The binder, a nanobody, covered a mostly helical surface of a DUF4936 family protein from Aquabacterium. The patch was largely nonpolar, built from tryptophan, leucine, methionine and alanine side chains, with glutamines and an aspartate among them.

Target sequence: MRSLYVYYKVEPAQADALREAVYRWHQGLRNDMPGLVAALHQRADTAVPGPLTWMETYHFNGHPSAQAWAAFEQLLEAQAAGLPPGILGPRHVERFDRLHAARNHD

Starting nanobody: EVQLVESGGGLVQPGGSLRLSCAASGFKIRFLSMSWVRQAPGKGLEWIGRINVMGDTKYNPSLQSLVTISRDNSKNTLYLQMNSLRAEDTATYYCARVDVFDGAMKYWGQGTTVTVSS

Predicted complex (target, then binder):
Amino acid sequence: MRSLYVYYKVEPAQADALREAVYRWHQGLRNDMPGLVAALHQRADTAVPGPLTWMETYHFNGHPSAQAWAAFEQLLEAQAAGLPPGILGPRHVERFDRLHAARNHD
Amino acid sequence: EVQLVESGGGLVQPGGSLRLSCAASGFKIRFLSMSWVRQAPGKGLEWIGRINVMGDTKYNPSLQSLVTISRDNSKNTLYLQMNSLRAEDTATYYCARVDVFDGAMKYWGQGTTVTVSS
């Protein structure tokens, strides 16, 4: 099972509006793509007043092909370009394949 | 710049069929949900339906049997097929781009007019 992690720095003054926009964005994505699991996280130990670090996480309850994953990544990039201001620097993308499900959380 | 140009409207007899086109430029329609709406003379906007990024469609239940939305991503063009047209389908028809963050139609064209006359 592949997971996609997208992380970036966020300007604190714009965080509330950006968080609401990402929430609505993720609702729309889930409505369009059955089986998508999407979430937004903030790094817990961010120094104040410095920038926040957020991480979007994505996986599917199925097994998308490599081509389907590539298309999904392109879709995310295209749609994220319309997010309100607040992201500082690039959106970093990491891809992980699950080796073992050792926990009883899913 | 973002542009949407509707075409294919005109005069048609009751019971007839018509296919409308919406040519998009300045963005790729494959990455966004697209909608069709119409406005009859003296009336408010009426939502016809939308096609999402996966190609799935949803329609206004009152129009569902009469309309089909499709797209050709290689031509960056959205289509509306209308069948069994009635006088009440006389309207200006618009395509619109749906904002993924609030669901509002933020960009739309000048429209194309369909007149159904008996």
């Amino acid at each position: 099972m592949r997971s996609l992690y997208v992380y970036y720095k966020v300007e604190p003054a714009q965080a509330d509006a950006l968080r609401e926009a990402v929430y609505r964005w993720h609702q729309g994505l889930r409505n369009d793509m059955p089986g998508l699991v999407a979430a937004l996280h903030q790094r817990a130990d961010t120094a104040v007043p410095g920038p926040l670090t957020w991480m979007e996480t994505y996986h599917f309850n199925g097994h998308p092909s490599a081509q389907a994953w590539a298309a999904f990544e392109q879709l995310l990039e295209a749609q994220a370009a319309g997010l309100p201001p607040g992201i500082l620097g690039p959106r970093h993308v990491e891809r992980f394949d699950r080796l073992h499900a050792a926990r009883n959380h899913d | 710049e973002v542009q949407l140009v509707e075409s294919g409207g005109g005069l048609v007899q009751p019971g007839g069929s018509l296919r409308l086109s919406c040519a998009a430029s300045g963005f790729k329609i494959r990455f966004l949900s697209m909608s069709w709406v119409r406005q009859a003379p003296g009336k408010g906007l009426e939502w016809i339906g939308r096609i999402n990024v996966m190609g799935d469609t949803k329609y206004n239940p009152s129009l569902q049997s009469l309309v089909t939305i499709s797209r050709d991503n290689s031509k960056n063009t959205l289509y509306l097929q209308m069948n069994s047209l009635r006088a009440e389908d006389t309207a200006t028809y618009y395509c619109a781009r749906v904002d993924v963050f609030d669901g509002a139609m933020k960009y739309w064209g000048q429209g194309t007019t369909v007149t159904v006359s008996s």

Numbering runs sequentially along each chain and follows no antibody scheme. In the binder's CDR1 loop, Phe31 lay against the target helix carrying Gln74, Leu75, Ala78 and Gln79. In CDR2, Asn52, Val53 and Met54 met the target's Asp32, Leu75 and Met33, respectively. In CDR3, Val100 and Phe101 covered the area around the target's Trp25. All structures were computed, and every change in binding reflects a model's assessment of the predicted interface rather than a measurement.

## Candidate 1: position 103

This candidate had glutamate in place of Gly103, a CDR3 residue with no lasting target contact. The variant was predicted to engage the target far less strongly than the starting design did. It could not be placed on the target with confidence, so there were no contacts to interpret. The loop may need glycine's small size or backbone freedom.

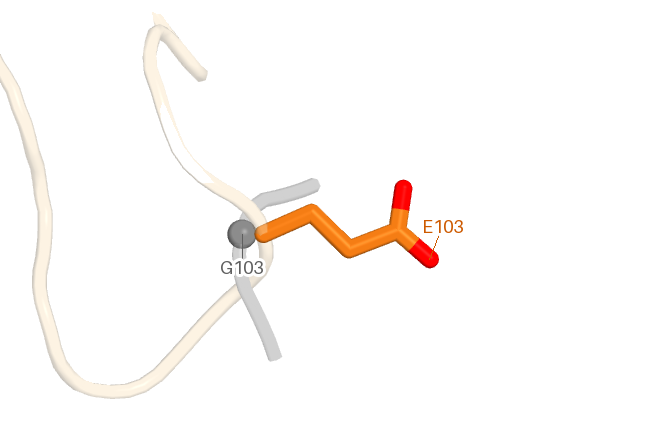
Glutamate in place of Gly103, with the old side chain gray and the new one orange; target residues, blue in the close-ups, are too distant to appear here. Only one of the repeated predictions is pictured each time, with dashes for its possible hydrogen bonds; the description keeps to bonds found in a majority of the models.

## Candidate 2: position 32

In CDR1, phenylalanine went in place of Leu32, which had no steady hold on the target. The resulting binder was predicted to stick better than the starting design, and it became the current lead. The new ring rested against the target's Ala78 and Gln79, probably extending the helix surface already buried by the binder's Phe31.

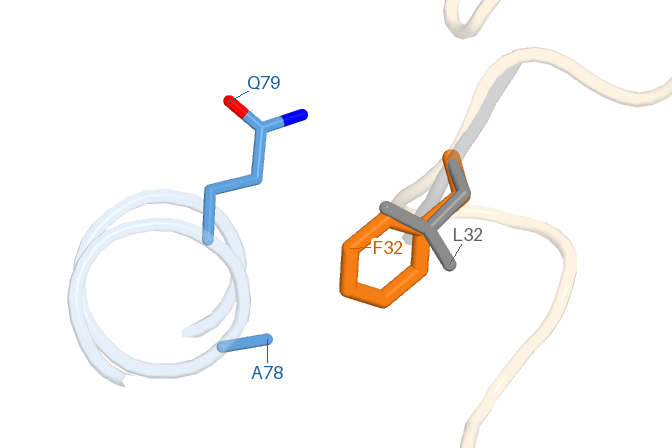
Phenylalanine in place of Leu32, with the target's Ala78 and Gln79.

## Candidate 3: position 54

Aspartate went in place of Met54, which in the current lead lay against the target's Asp32 and Met33. The predicted result was a setback. The new carboxylate sat close to that of Asp32, and the binder's Asn52 lost its hydrogen bond to that residue. Trading nonpolar packing for repulsion between like charges was the likely cost.

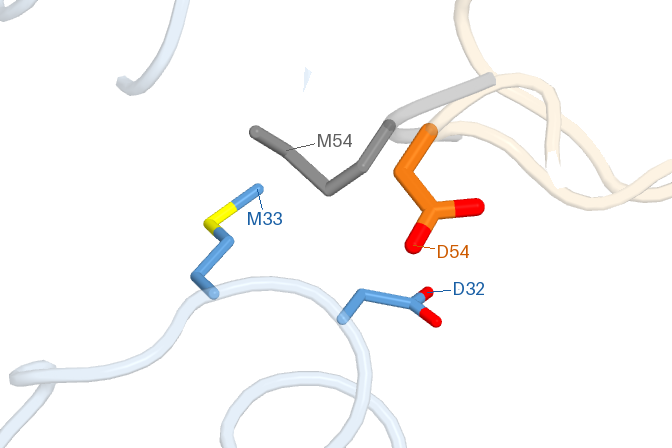
Aspartate in place of Met54, with the target's Asp32 and Met33.

## Candidate 4: position 31

Next came glutamine in place of Phe31, which touched the target's Gln74, Leu75 and Ala78 and hydrogen-bonded through its backbone to Gln79. In the model, this variant engaged the target far less strongly than the current lead did. No reliable binding arrangement emerged, suggesting that a flexible, polar side chain could not anchor CDR1 as the ring had.

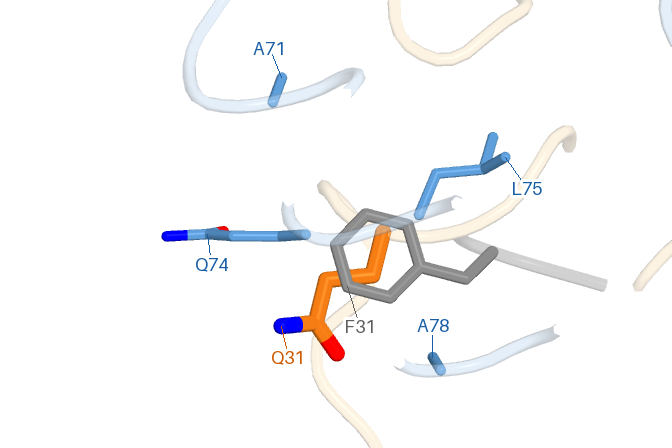
Glutamine in place of Phe31, with the target's Ala71, Gln74, Leu75 and Ala78.

## Candidate 5: position 32

Valine went in place of the binder's Phe32, the ring lying on the target's Ala78 and Gln79. This binder was expected to stick less well than the current lead. Valine made no persistent contact, and a hydrogen bond from the binder's Arg30 to the target's Gln74 disappeared. Like the original leucine, valine apparently lacked the reach to meet the helix.

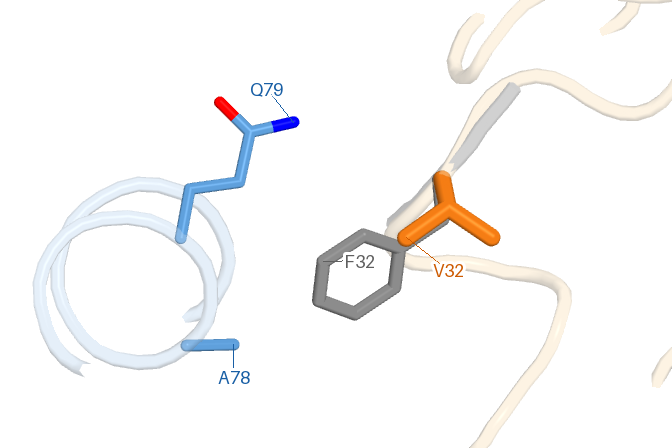
Valine in place of Phe32, with the target's Ala78 and Gln79.

## Candidate 6: position 52

This candidate carried isoleucine in place of Asn52, which both touched and hydrogen-bonded to the target's Asp32. The computed change was roughly neutral, and the current lead kept asparagine. Isoleucine lay against Asp32 without the hydrogen bond, while the binder's Val53 lost its contact with that aspartate. The bond therefore seemed dispensable, at least with a compact replacement.

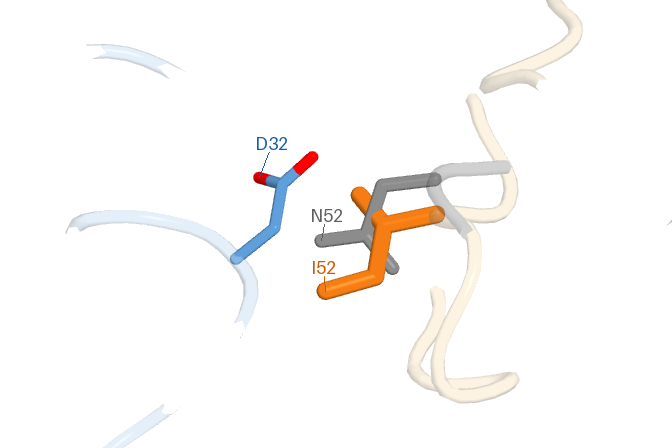
Isoleucine in place of Asn52, with the target's Asp32.

## Candidate 7: position 101

In CDR3, glutamine went in place of Phe101, which nestled among the target's Ala21, Trp25, Gly82 and Leu83. The variant was predicted to engage the target less strongly than the current lead did. Glutamine still touched Ala21 and hydrogen-bonded to the backbone of Gly82, but that probably did not repay the lost nonpolar contact with Trp25 and Leu83.

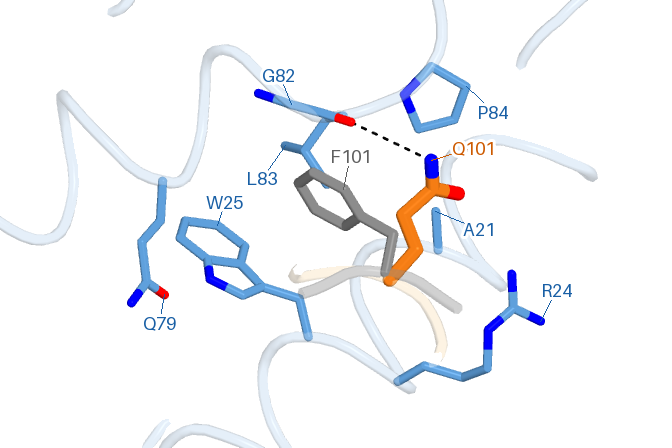
Glutamine in place of Phe101, with target residues including Ala21, Trp25, Gly82 and Leu83.

## Candidate 8: position 101

Tryptophan in place of Phe101 put a larger ring where phenylalanine met the target's Ala21, Trp25, Gly82 and Leu83. As modelled, this binder stuck far worse than the current lead. Tryptophan kept those contacts, reached the target's Gln79 and hydrogen-bonded to the Gly82 backbone, but the binder's Asn52 lost its bond to the target's Asp32. The extra bulk may have shifted the binder, although the contacts hardly account for so large a drop.

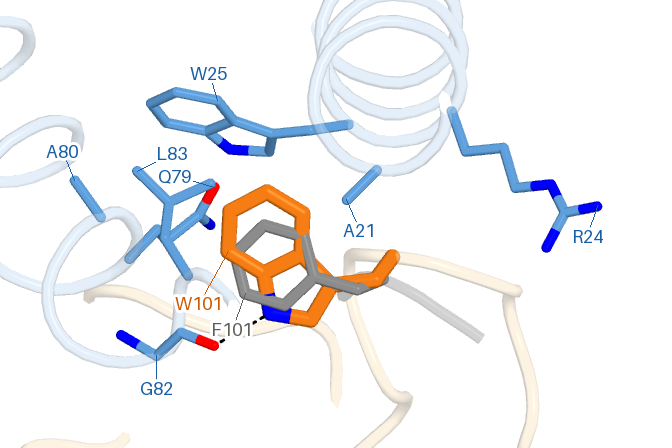
Tryptophan in place of Phe101, with target residues including Ala21, Trp25, Gln79, Gly82 and Leu83.

## Candidate 9: position 31

Valine went in place of Phe31, the ring covering the target's Gln74, Leu75 and Ala78. The prediction was a large setback. Valine retained Gln74 and Leu75 but lost Ala78 and the backbone bond to Gln79. The target's Asp32 exchanged its hydrogen bond with the binder's Asn52 and its contact with Val53 for bonds to the binder's Ser33 and Arg50, including a salt bridge. The binder's Val100 also left the target's Trp25, so the shorter side chain seemingly unsettled the whole interface.

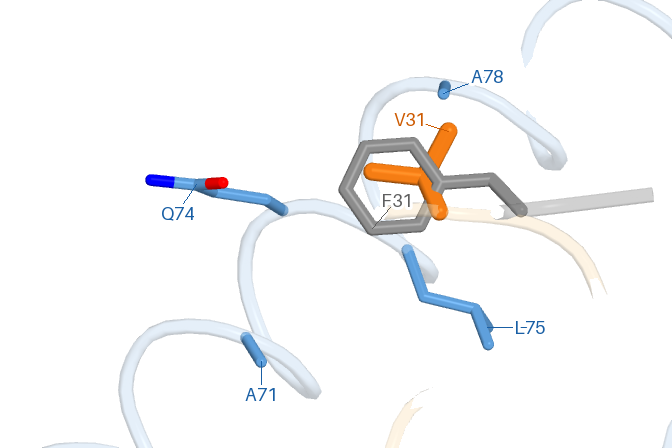
Valine in place of Phe31, with the target's Ala71, Gln74, Leu75 and Ala78.

## Candidate 10: position 53

In CDR2, proline went in place of Val53, which touched the target's Asp32 and Leu75. This variant was predicted to engage the target more strongly than the current lead did, and it took over as lead, carrying both Phe32 and Pro53. Proline touched only Leu75, so added contacts did not explain the gain. Its ring may have held the loop in a shape suited to binding.

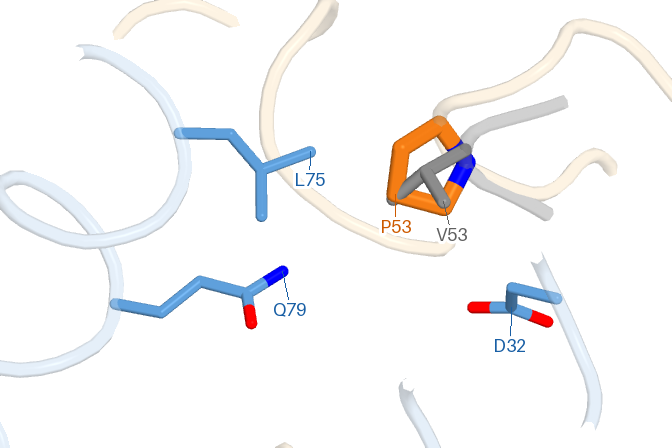
Proline in place of Val53, with the target's Asp32, Leu75 and Gln79.

## Candidate 11: position 100

Tyrosine went in place of Val100, which sat against the target's Trp25 and Gln79. The binder bearing it was expected to stick worse than the current lead. Tyrosine kept Trp25 but left Gln79, reaching the target's Gly28, Leu29 and Asp32 and hydrogen-bonding to the last. The binder's Ser33 and Arg50 also bonded to Asp32, while Asn52 lost hold of it. The long side chain probably forced a less favorable arrangement around the aspartate.

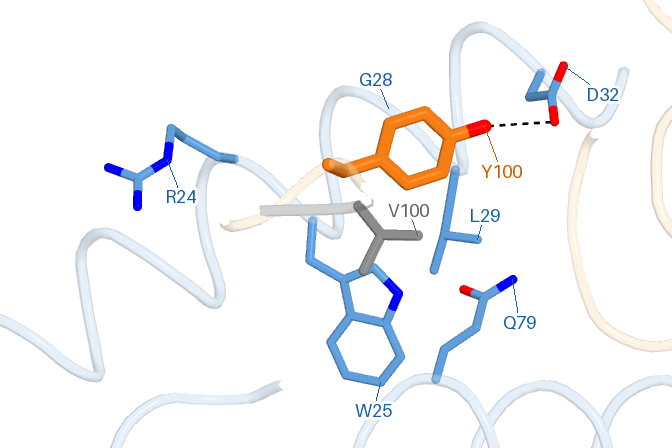
Tyrosine in place of Val100, with target residues including Trp25, Gly28, Leu29 and Asp32.

## Candidate 12: position 103

Glutamate in place of Gly103 came up again, now alongside Phe32 and Pro53, where the glycine still had no stable target contact. The computed outcome was a large setback. Glutamate found no steady partner either, so contacts did not explain it. Both results at this position suggest an indirect effect, perhaps on the shape of CDR3.

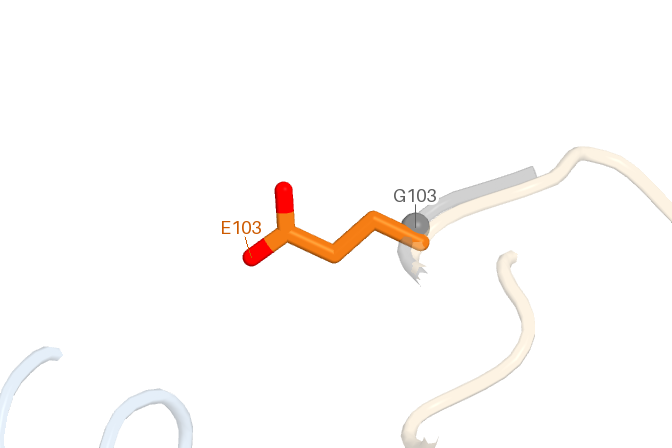
Glutamate in place of Gly103, with no target residue near enough to draw.

## Candidate 13: position 101

This candidate had proline in place of Phe101, the binder's contact with the target's Ala21, Trp25, Gly82 and Leu83. In the model it engaged the target less strongly than the current lead did. Proline touched only the target's Ala21 and Arg24, while the binder's Val100 picked up Gly82. The small ring presumably could not stretch to Trp25 and Leu83.

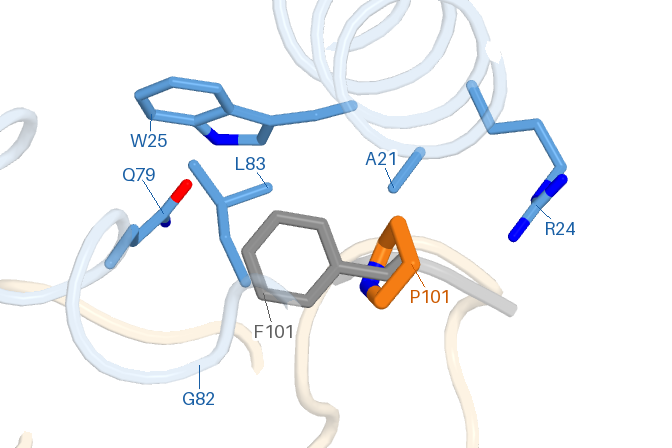
Proline in place of Phe101, with target residues including Ala21, Arg24, Trp25 and Leu83.

## Candidate 14: position 31

Leucine went in place of Phe31, which lay on the target's Gln74, Leu75 and Ala78 and made a backbone bond to Gln79. This binder was predicted to stick far worse than the current lead. All those interactions survived, leaving the drop unexplained by contacts. Taken with glutamine and valine, the result suggested a need for the broad, flat aromatic face itself.

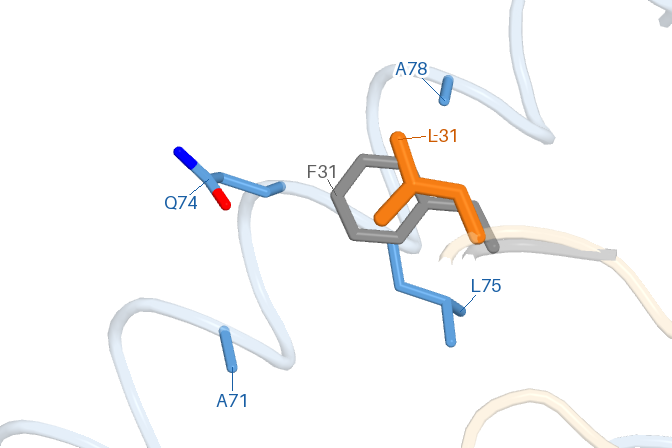
Leucine in place of Phe31, with the target's Ala71, Gln74, Leu75 and Ala78.

## Candidate 15: position 56

Asparagine went in place of Asp56, a CDR2 residue that only grazed the target's Asp32. The change was predicted to be about neutral and was not carried forward. Asparagine made no consistent contact, and the position was probably too peripheral for its charge to matter much.

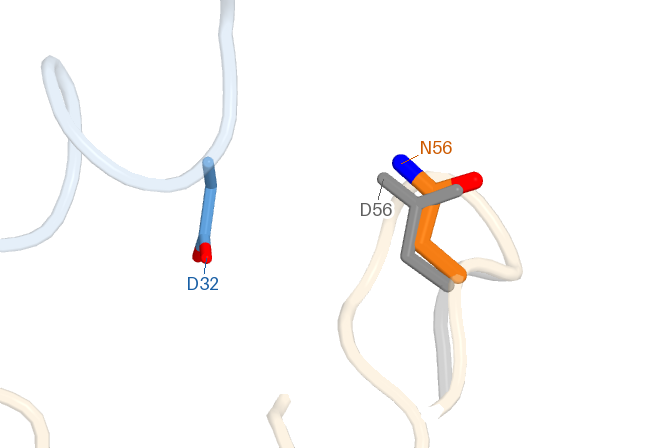
Asparagine in place of Asp56, with the target's Asp32.

## Candidate 16: position 52

Histidine went in place of Asn52, the hydrogen-bond partner of the target's Asp32. The variant was computed to engage the target far less strongly than the current lead did. Histidine touched Asp32 without bonding to it. Since isoleucine had given up the same bond harmlessly, the ring's size or shape was the likelier problem.

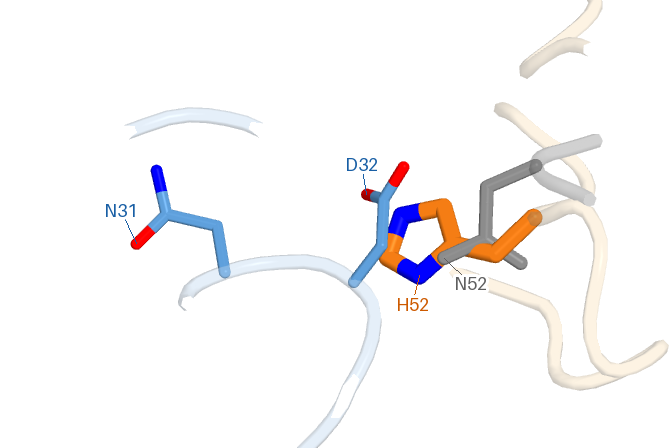
Histidine in place of Asn52, with the target's Asn31 and Asp32.

## Candidate 17: position 101

Methionine in place of Phe101 put a flexible nonpolar chain where the ring met the target's Ala21, Trp25, Gly82 and Leu83. This binder was expected to stick far worse than the current lead. Methionine reached the same residues, perhaps without the snug fit of a rigid ring. The contacts did not explain why it fared worse than glutamine or proline.

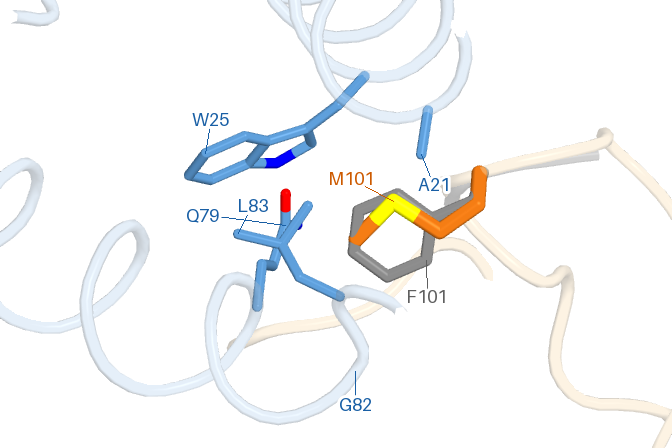
Methionine in place of Phe101, with target residues including Ala21, Trp25, Gly82 and Leu83.

## Candidate 18: position 52

Lysine went in place of Asn52, which touched and hydrogen-bonded to the target's Asp32. The modelled result was a large setback. Lysine formed a salt bridge with Asp32, but the binder's Met54 came away from the target's Met33. As with histidine, the site probably had too little room, even for a complementary charge.

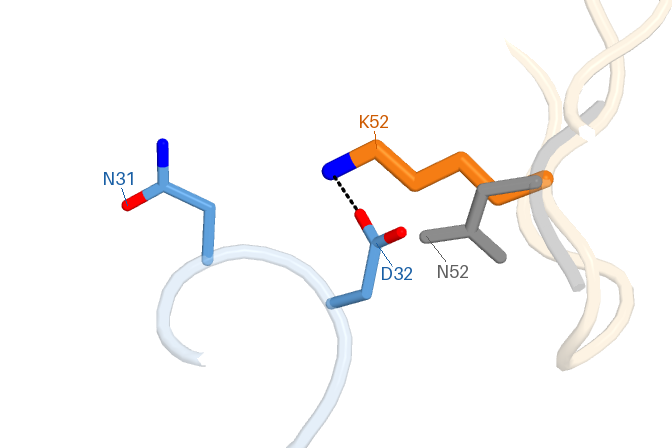
Lysine in place of Asn52, with the target's Asn31 and Asp32.

## Candidate 19: position 54

Tryptophan went in place of Met54, which rested on the target's Met33. The variant was predicted to engage the target far less strongly than the current lead did. Tryptophan kept Met33 and added the target's Asp32 and Leu75, so no lost contact explained the result. Its rigid bulk may have fitted poorly where methionine could adapt.

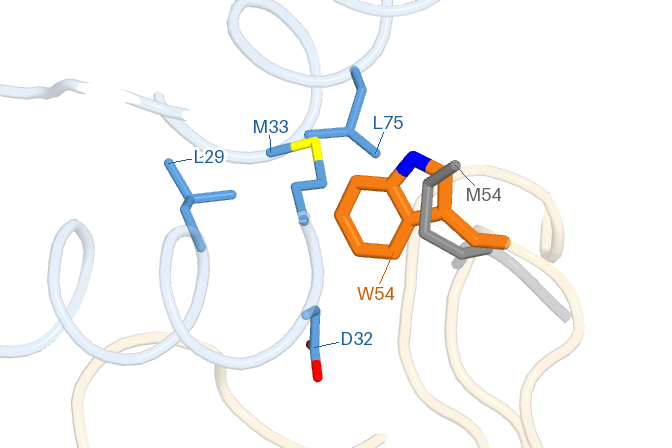
Tryptophan in place of Met54, with the target's Leu29, Asp32, Met33 and Leu75.

## The final design

The best design was candidate 10, with phenylalanine in place of Leu32 and proline in place of Val53. It was predicted to bind far better than the starting nanobody, and its interface was modelled with moderate confidence.

Final nanobody: EVQLVESGGGLVQPGGSLRLSCAASGFKIRFFSMSWVRQAPGKGLEWIGRINPMGDTKYNPSLQSLVTISRDNSKNTLYLQMNSLRAEDTATYYCARVDVFDGAMKYWGQGTTVTVSS

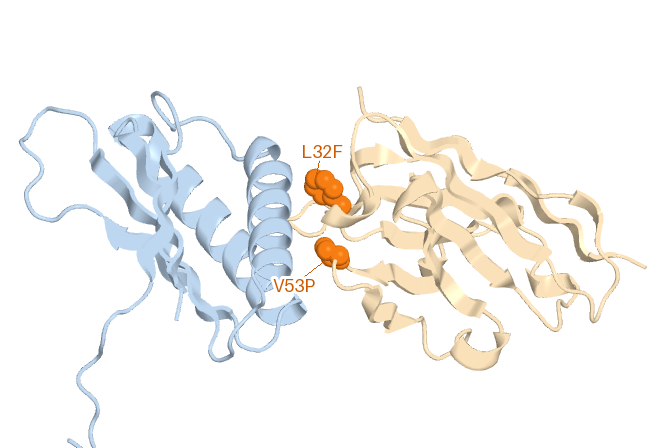
The whole final complex, with the target pale blue, the binder pale orange and the substituted Phe32 and Pro53 side chains as orange spheres.

Against this target, the predictions favored phenylalanines at binder positions 31 and 32, lying along the target helix from Gln74 to Gln79, and another at 101, against the target's Ala21, Trp25, Gly82 and Leu83. No alternative tried at these positions matched them, even when nonpolar. In CDR2, the predictions favored a compact asparagine or isoleucine at 52 beside the target's Asp32, proline at 53 against its Leu75, and methionine at 54 against its Met33. In CDR3, they favored keeping valine at 100 and glycine at 103.

They argued against acidic residues at binder positions 54 and 103, and against bulkier or longer side chains at 52, 54, 100 and 101. An added hydrogen bond or salt bridge was no guarantee of better predicted binding, which seemed to depend more on how well each side chain's shape fitted the surface.